# Editing a nanobody against YbeY

Target, the bacterial endoribonuclease YbeY: MPVLVSSQRSEFEKFEKPLREFALKLLSAVGRRDLELSILLVDDETIRDLNRRWRNKDKPTDVLSFPQDFPPREFSTSLTPEEELKKALEGCKDCKLLGDIVISVETARRQAKALGWSLEEELKRLLLHGFVHLLGFDHETSLQAEEKFRRLEGFLMEKTKN

Starting nanobody (VHH): QVQLVESGGRLVQTGGSLRLSCAASGDTDSILTVGWFRQAPGKEREFVAAIWWEYGIAYYADSVAGRFTISRDNAKNTVALQMNSLKPEDTAIYYCAARVYDSGTTRYRYWGQGTQVTVSS

Backbone model:
Amino acid sequence: MPVLVSSQRSEFEKFEKPLREFALKLLSAVGRRDLELSILLVDDETIRDLNRRWRNKDKPTDVLSFPQDFPPREFSTSLTPEEELKKALEGCKDCKLLGDIVISVETARRQAKALGWSLEEELKRLLLHGFVHLLGFDHETSLQAEEKFRRLEGFLMEKTKN
Amino acid sequence: QVQLVESGGRLVQTGGSLRLSCAASGDTDSILTVGWFRQAPGKEREFVAAIWWEYGIAYYADSVAGRFTISRDNAKNTVALQMNSLKPEDTAIYYCAARVYDSGTTRYRYWGQGTQVTVSS
């Protein structure tokens, strides 16, 4: 199975199946079911420790990504989301290990409540966000990068709804 | 710099059990995960199992899930792979590897020399 989901606490385990299924849809959407990734469902304390240790930010966050085989990349000024994705995939044809996505279920619960969404919907949103990061994209470098990142997220979400 | 030394590989019979060990030394604070990989003759190296160094959260390839257990001994900077219900297709050289940050990504940069596991009929 190319998607592995682990839970730090037993009460998170009910989300493993729907998140595994959604991640498989994301892999299908990019035509790369051969890629492997892991998803870790954790509490705020654990993700805060990861954020501090590996990002030098001592605060909770909702999702962290630890990319492996896909290199970091910058968005082009002239490419559409489909073209950016195709370029990333062409640059990594021999890649196998996408990386890890770590999600705080506790932070996701608070965010889902504030947005009026189900917790499962919010966990899927965070998984998609982390997935785009694992493909090498980043949104923190500029406002244009943030916009293109969101457009890529929307493109991929739409492809999972066939 | 991280150094990794595997031990424990040997010949065992089908259905048997074996415990591999991986001793880590050097800059062990830089380790994100420790993984086990294996390579059978004529095949590409494949992922077996990994453990988050600091938190002990483990994950496994489908081919070994339920049969293998990866664990960390906090006191000894070692990672173990307990292999149960061994099959001939588990025959391979087993490598441990340390995954660290490298230029904006993470990668298994440091590798042990490998330890041979042979499972006979």

Numbering is sequential along each chain, not by an antibody scheme. All structures and outcomes here are computed rather than measured.

The site spans the target's strands (Leu4, Ser38, Leu40, Phe66, Asp100, Val102), a helical stretch from Thr46 to Arg55, and the loop around Gln68. The binder's CDR1 meets the helix, CDR2 bridges helix and strands, and CDR3 runs along target residues 66 to 68. Each candidate edits the best design so far, and an edit is carried forward only where stated.

## I31L

All told, the I31L variant is predicted to bind no differently. In CDR1, leucine only grazes target Trp54, as isoleucine does. Binder Trp52 loses contact with target Leu50, at no evident cost.

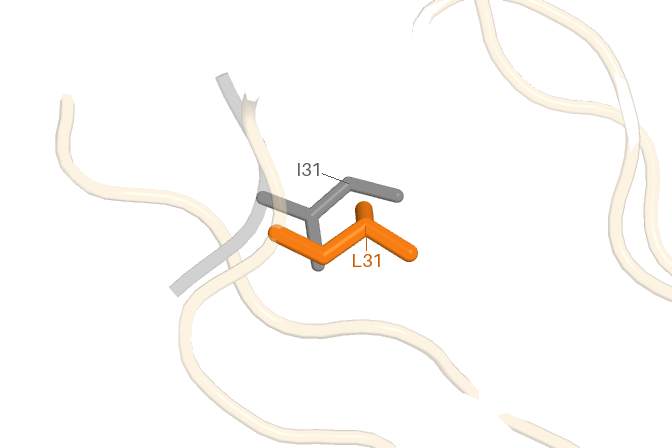
I31L, with the old side chain gray and the new one orange; target residues, blue in these close-ups, are too distant to appear here. In every panel, a dashed line is a polar contact in that particular model; the discussion ignores those that don't recur across predictions.

## Y55W

Against the best design so far, Y55W loses on predicted binding. Tyr55 in CDR2 rests on target Thr46, Asp49 and Leu50, while tryptophan keeps only Leu50. The larger ring seems to fit this helical surface less well.

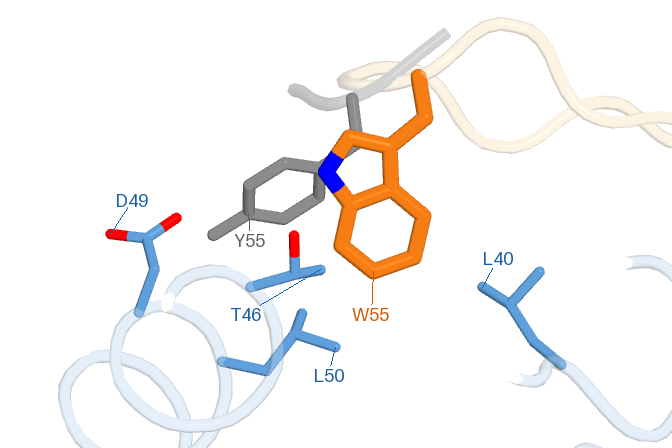
Y55W beside target Leu40, Thr46, Asp49 and Leu50.

## E54R

After E54R, the binder is predicted to bind tighter. Glu54 in CDR2 forms a salt bridge with target Arg53. Arginine pairs with target Asp49 instead and packs against Arg53, a combination that apparently outweighs the nearby like charge. The edit is carried forward.

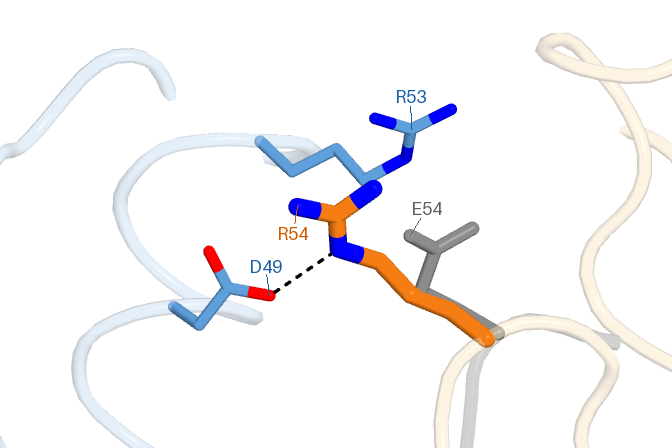
E54R beside target Asp49 and Arg53.

## T106G

Benchmarked against the best design so far, T106G ranks lower for predicted binding. Thr106 in CDR3 hydrogen-bonds to the backbone of target Pro67, whereas glycine's backbone bonds to Gln68. Binder Arg99 also loses target Gln68, and binder Tyr101 loses target Phe66, suggesting that threonine steadies the loop.

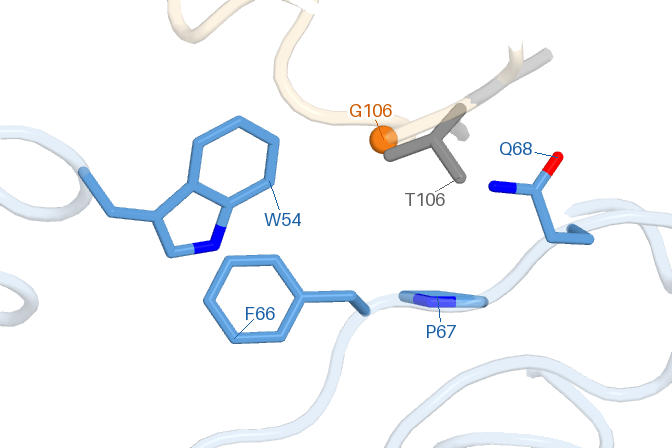
T106G beside target Trp54, Phe66, Pro67 and Gln68.

## Y59N

All told, the Y59N variant is expected to bind more weakly. Tyr59 in CDR2 covers target Leu4 and Ser38, but asparagine reaches only Leu4, probably leaving the strands less covered. Binder Asp29 also loses its backbone hydrogen bond to target Arg53.

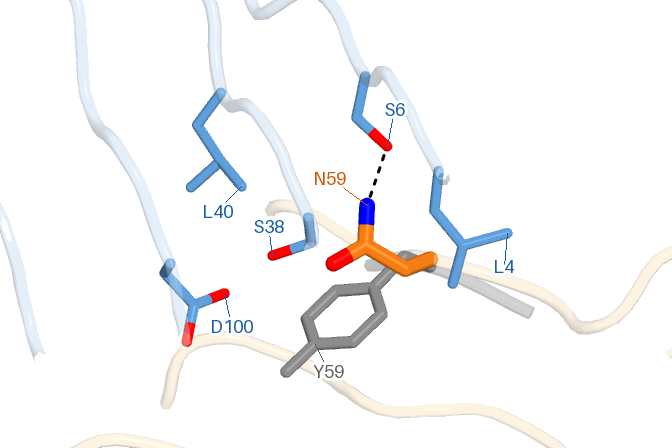
Y59N beside target Leu4, Ser6, Ser38, Leu40 and Asp100.

## W52R

Against the best design so far, W52R loses heavily on predicted binding. Trp52 in CDR2 sits against target Leu40, Phe66, Asp100 and Val102. With arginine, no reliable binding arrangement emerges. This mostly nonpolar patch appears to favor a broad ring over a flexible, charged chain.

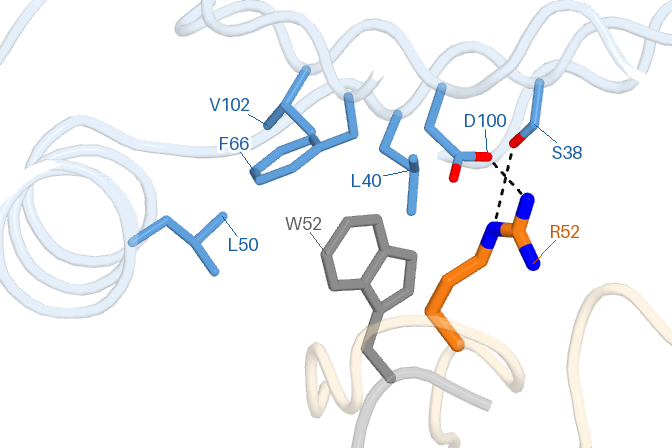
W52R beside target Ser38, Leu40, Leu50, Phe66, Asp100 and Val102.

## I31Y

After I31Y, the binder is expected to bind much more loosely. Isoleucine skims target Trp54, while tyrosine finds no lasting partner and the binder shifts. Binder Asp29, Leu32 and Arg99 lose contacts with target Arg53, Trp54 and Gln68, respectively. Since leucine is tolerated, the bulky ring may disturb CDR1.

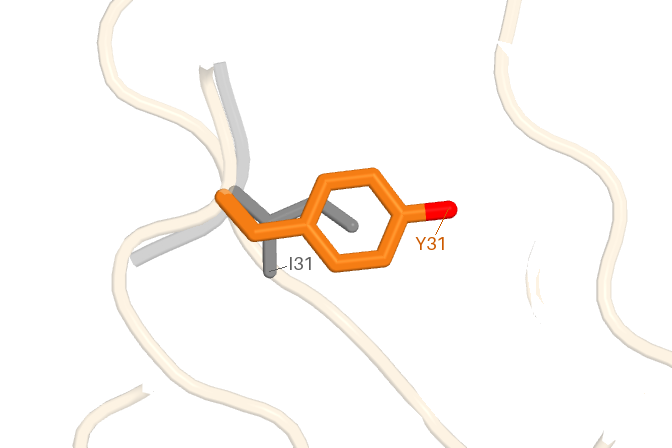
I31Y, with no target residue near enough to draw.

## R99H

Benchmarked against the best design so far, R99H ranks lower for predicted binding. In CDR3, histidine keeps arginine's contacts with target Gln68 but loses the salt bridge to Asp100 and the hydrogen bond to Phe66's backbone. It is probably too short and too weakly charged. Binder Thr106 also loses its backbone bond with target Pro67.

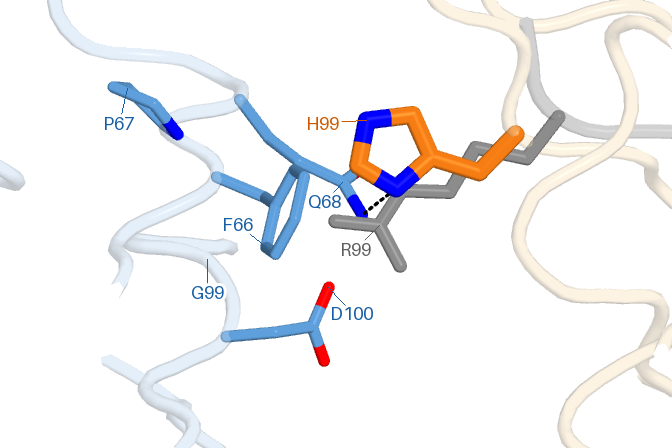
R99H beside target Phe66, Pro67, Gln68, Gly99 and Asp100.

## D29N

All told, the D29N variant is predicted to bind about as well. The backbone of Asp29 in CDR1 hydrogen-bonds to target Arg53, whereas asparagine merely brushes Trp54. Neither that bond nor the negative charge seems essential.

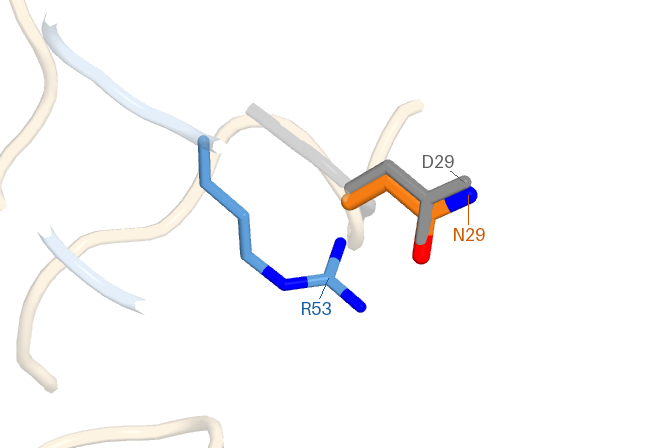
D29N beside target Arg53.

## Y55F

Against the best design so far, Y55F loses on computed binding. Phenylalanine preserves the packing on target Thr46, Asp49 and Leu50 but lacks the hydroxyl that now bonds to Asp49. That loss seems to outweigh new contacts from binder Thr105 and Thr106 to target Pro67 and Phe66.

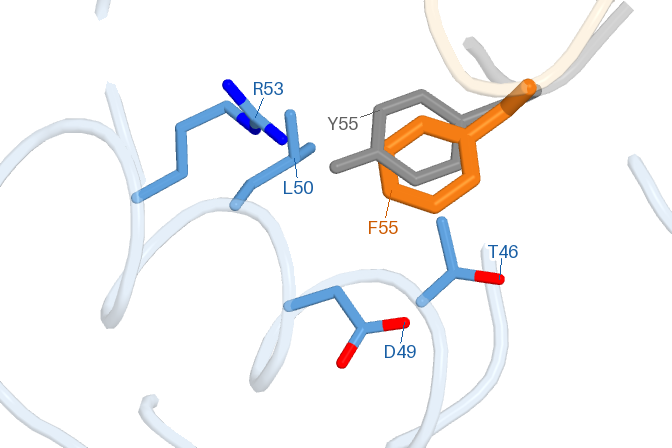
Y55F beside target Thr46, Asp49, Leu50 and Arg53.

## I57P

After I57P, the binder is predicted to bind more loosely. Proline keeps isoleucine's contact with target Leu40 and adds Gln8, while binder Thr106 gains target Phe66. However, binder Arg54 loses its salt bridge and binder Asp29 its bond to target Arg53. Proline's constrained backbone may distort CDR2.

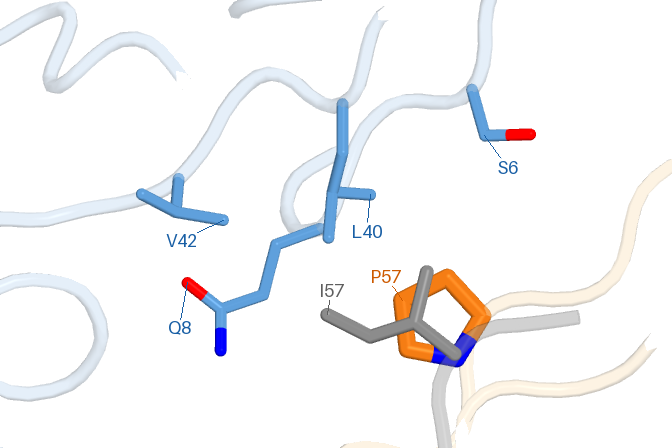
I57P beside target Ser6, Gln8, Leu40 and Val42.

## L32E

Benchmarked against the best design so far, L32E ranks far lower for predicted binding. Leu32 in CDR1 nestles against target Trp54 and Phe66. With glutamate, the binder docks differently, placing this residue on target Leu4 and Ser38, with a hydrogen bond to the serine. The aromatic pair presumably disfavors a buried negative charge.

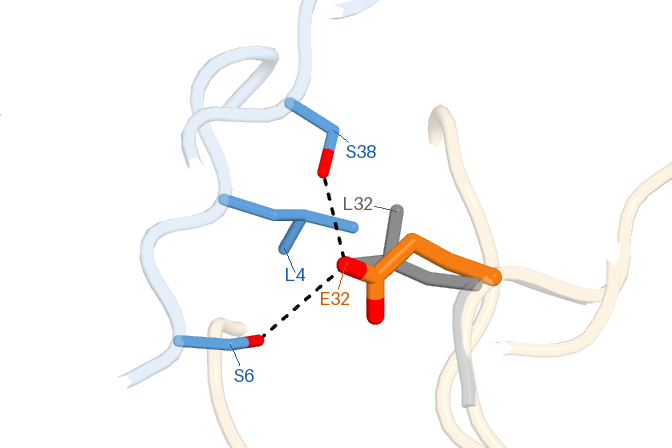
L32E beside target Leu4, Ser6 and Ser38, with the old binder laid onto the new pose.

## R54D

All told, the R54D variant is expected to bind more weakly. Aspartate forms a salt bridge with target Arg53, as the original glutamate does, but gives up arginine's Asp49 bridge and its packing on Arg53. Both acids trail arginine, suggesting that Asp49 is the more useful partner.

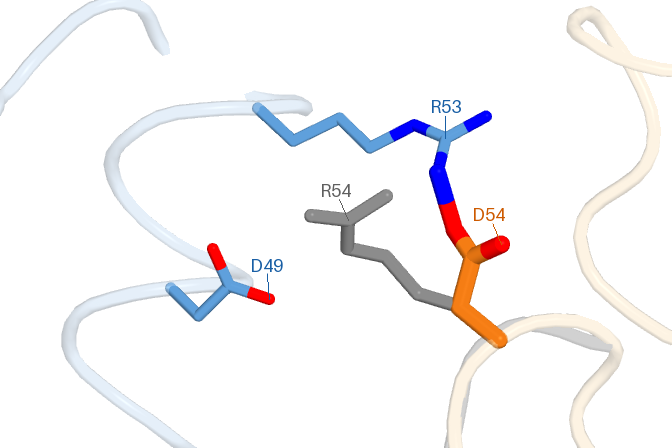
R54D beside target Asp49 and Arg53.

## V100R

Against the best design so far, V100R wins on predicted binding. Neither residue at this CDR3 position holds a lasting target contact, so the benefit may come from rearranging the loop. Binder Thr106 gains packing and a hydrogen bond at target Phe66, and binder Arg107 reaches target Gln68. Meanwhile, binder Arg99 loses its Gln68 hydrogen bond and binder Tyr101 leaves Phe66. The edit is carried forward.

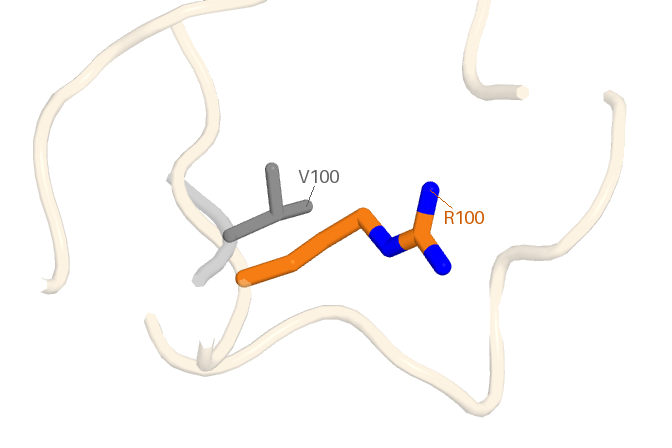
V100R, with no target residue near enough to draw.

## D29Q

After D29Q, the binder is expected to bind more loosely. Glutamine loses the backbone bond to target Arg53, but so does the tolerated asparagine. The cost more plausibly lies elsewhere: binder Leu32 leaves target Trp54, and binder Thr106 loses backbone partners at target Phe66 and Pro67. New packing by binder Tyr101 and Thr106 apparently cannot compensate.

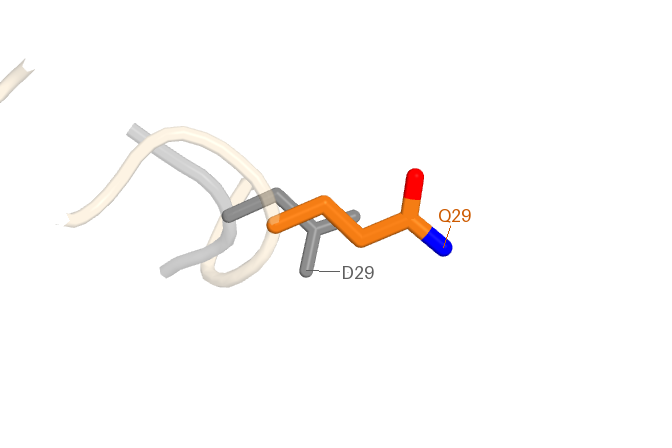
D29Q, with no target residue near enough to draw.

## R99H with V100R in place

Benchmarked against the best design so far, R99H ranks far lower for predicted binding. Arg99 here packs on target Gln68 and pairs with Asp100, while histidine yields no dependable docking. The salt bridge again looks important, though the contacts do not explain the steeper penalty.

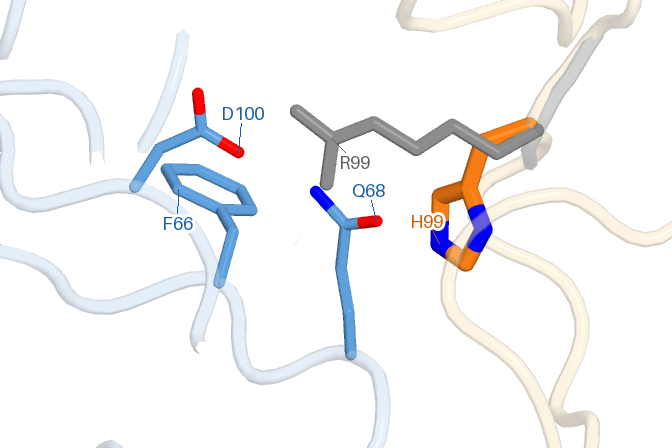
R99H laid onto the earlier design's pose, beside target Phe66, Gln68 and Asp100.

## Y101G

All told, the Y101G variant is predicted to bind more strongly. Tyr101 in CDR3 packs on target Trp54, whereas glycine's backbone hydrogen-bonds to target Arg55. Removing the ring may free the loop to approach the helix. The edit is carried forward.

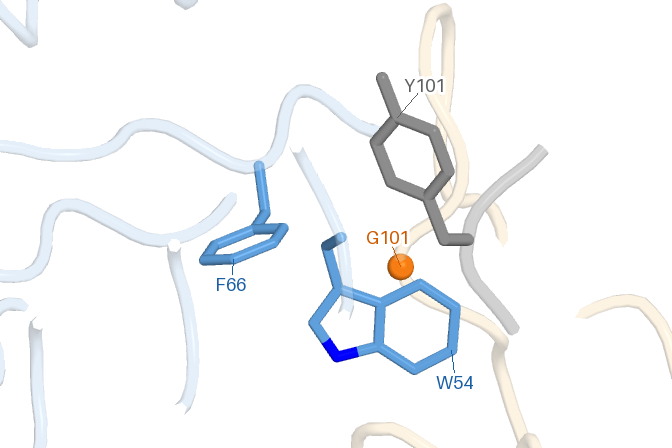
Y101G beside target Trp54 and Phe66.

## Y55V

Against the best design so far, Y55V loses heavily on computed binding. Valine touches only target Thr46, giving up Leu50 and both the packing and hydrogen bond at Asp49. Binder Phe47, Gly101 and Thr106 lose contacts too. Taken with tryptophan and phenylalanine, this suggests that both tyrosine's shape and its hydroxyl matter.

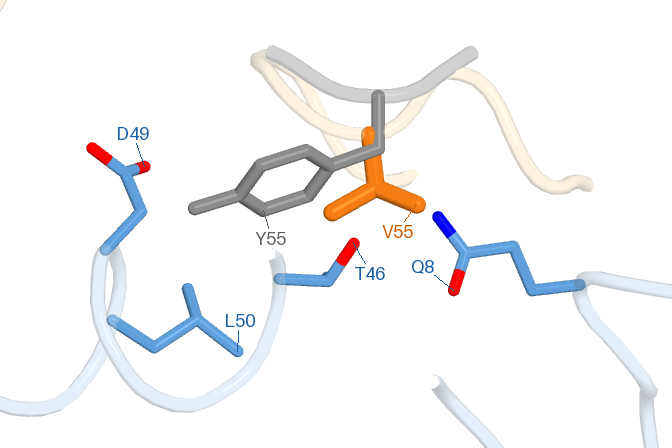
Y55V beside target Gln8, Thr46, Asp49 and Leu50.

## The overall best design

Final sequence: QVQLVESGGRLVQTGGSLRLSCAASGDTDSILTVGWFRQAPGKEREFVAAIWWRYGIAYYADSVAGRFTISRDNAKNTVALQMNSLKPEDTAIYYCAARRGDSGTTRYRYWGQGTQVTVSS

This design carries E54R, V100R and Y101G and is predicted to bind far better than the start. In its confidently modelled interface, binder Arg100 now packs on target Trp54, and binder Arg107 pairs with target Asp69.

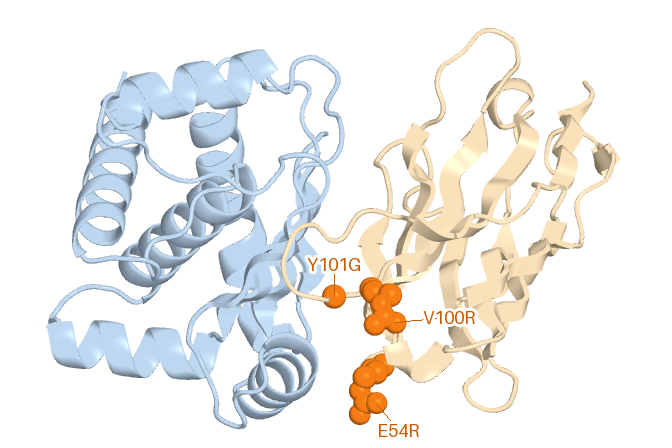
The final complex, with the target pale blue, the binder pale orange and the changed side chains as orange spheres.

## What this target wants

The predictions favor nonpolar and aromatic cover at the center: binder Trp52 on target Leu40, Phe66 and Val102, binder Leu32 on target Trp54 and Phe66, and binder Tyr59 on target Leu4 and Ser38. Target Asp49 is best served by binder Tyr55 and Arg54, and target Asp100 by binder Arg99. In CDR3, they favor Thr106 against the target's backbone, arginine at 100 and glycine at 101.

They disfavor the charged replacements tried at binder positions 32 and 52, acids at 54, histidine at 99, proline at 57, and every substitute tried at 55, 59 and 106. Binder positions 29 and 31 tolerate asparagine and leucine, respectively, but the larger glutamine and tyrosine are predicted to weaken binding.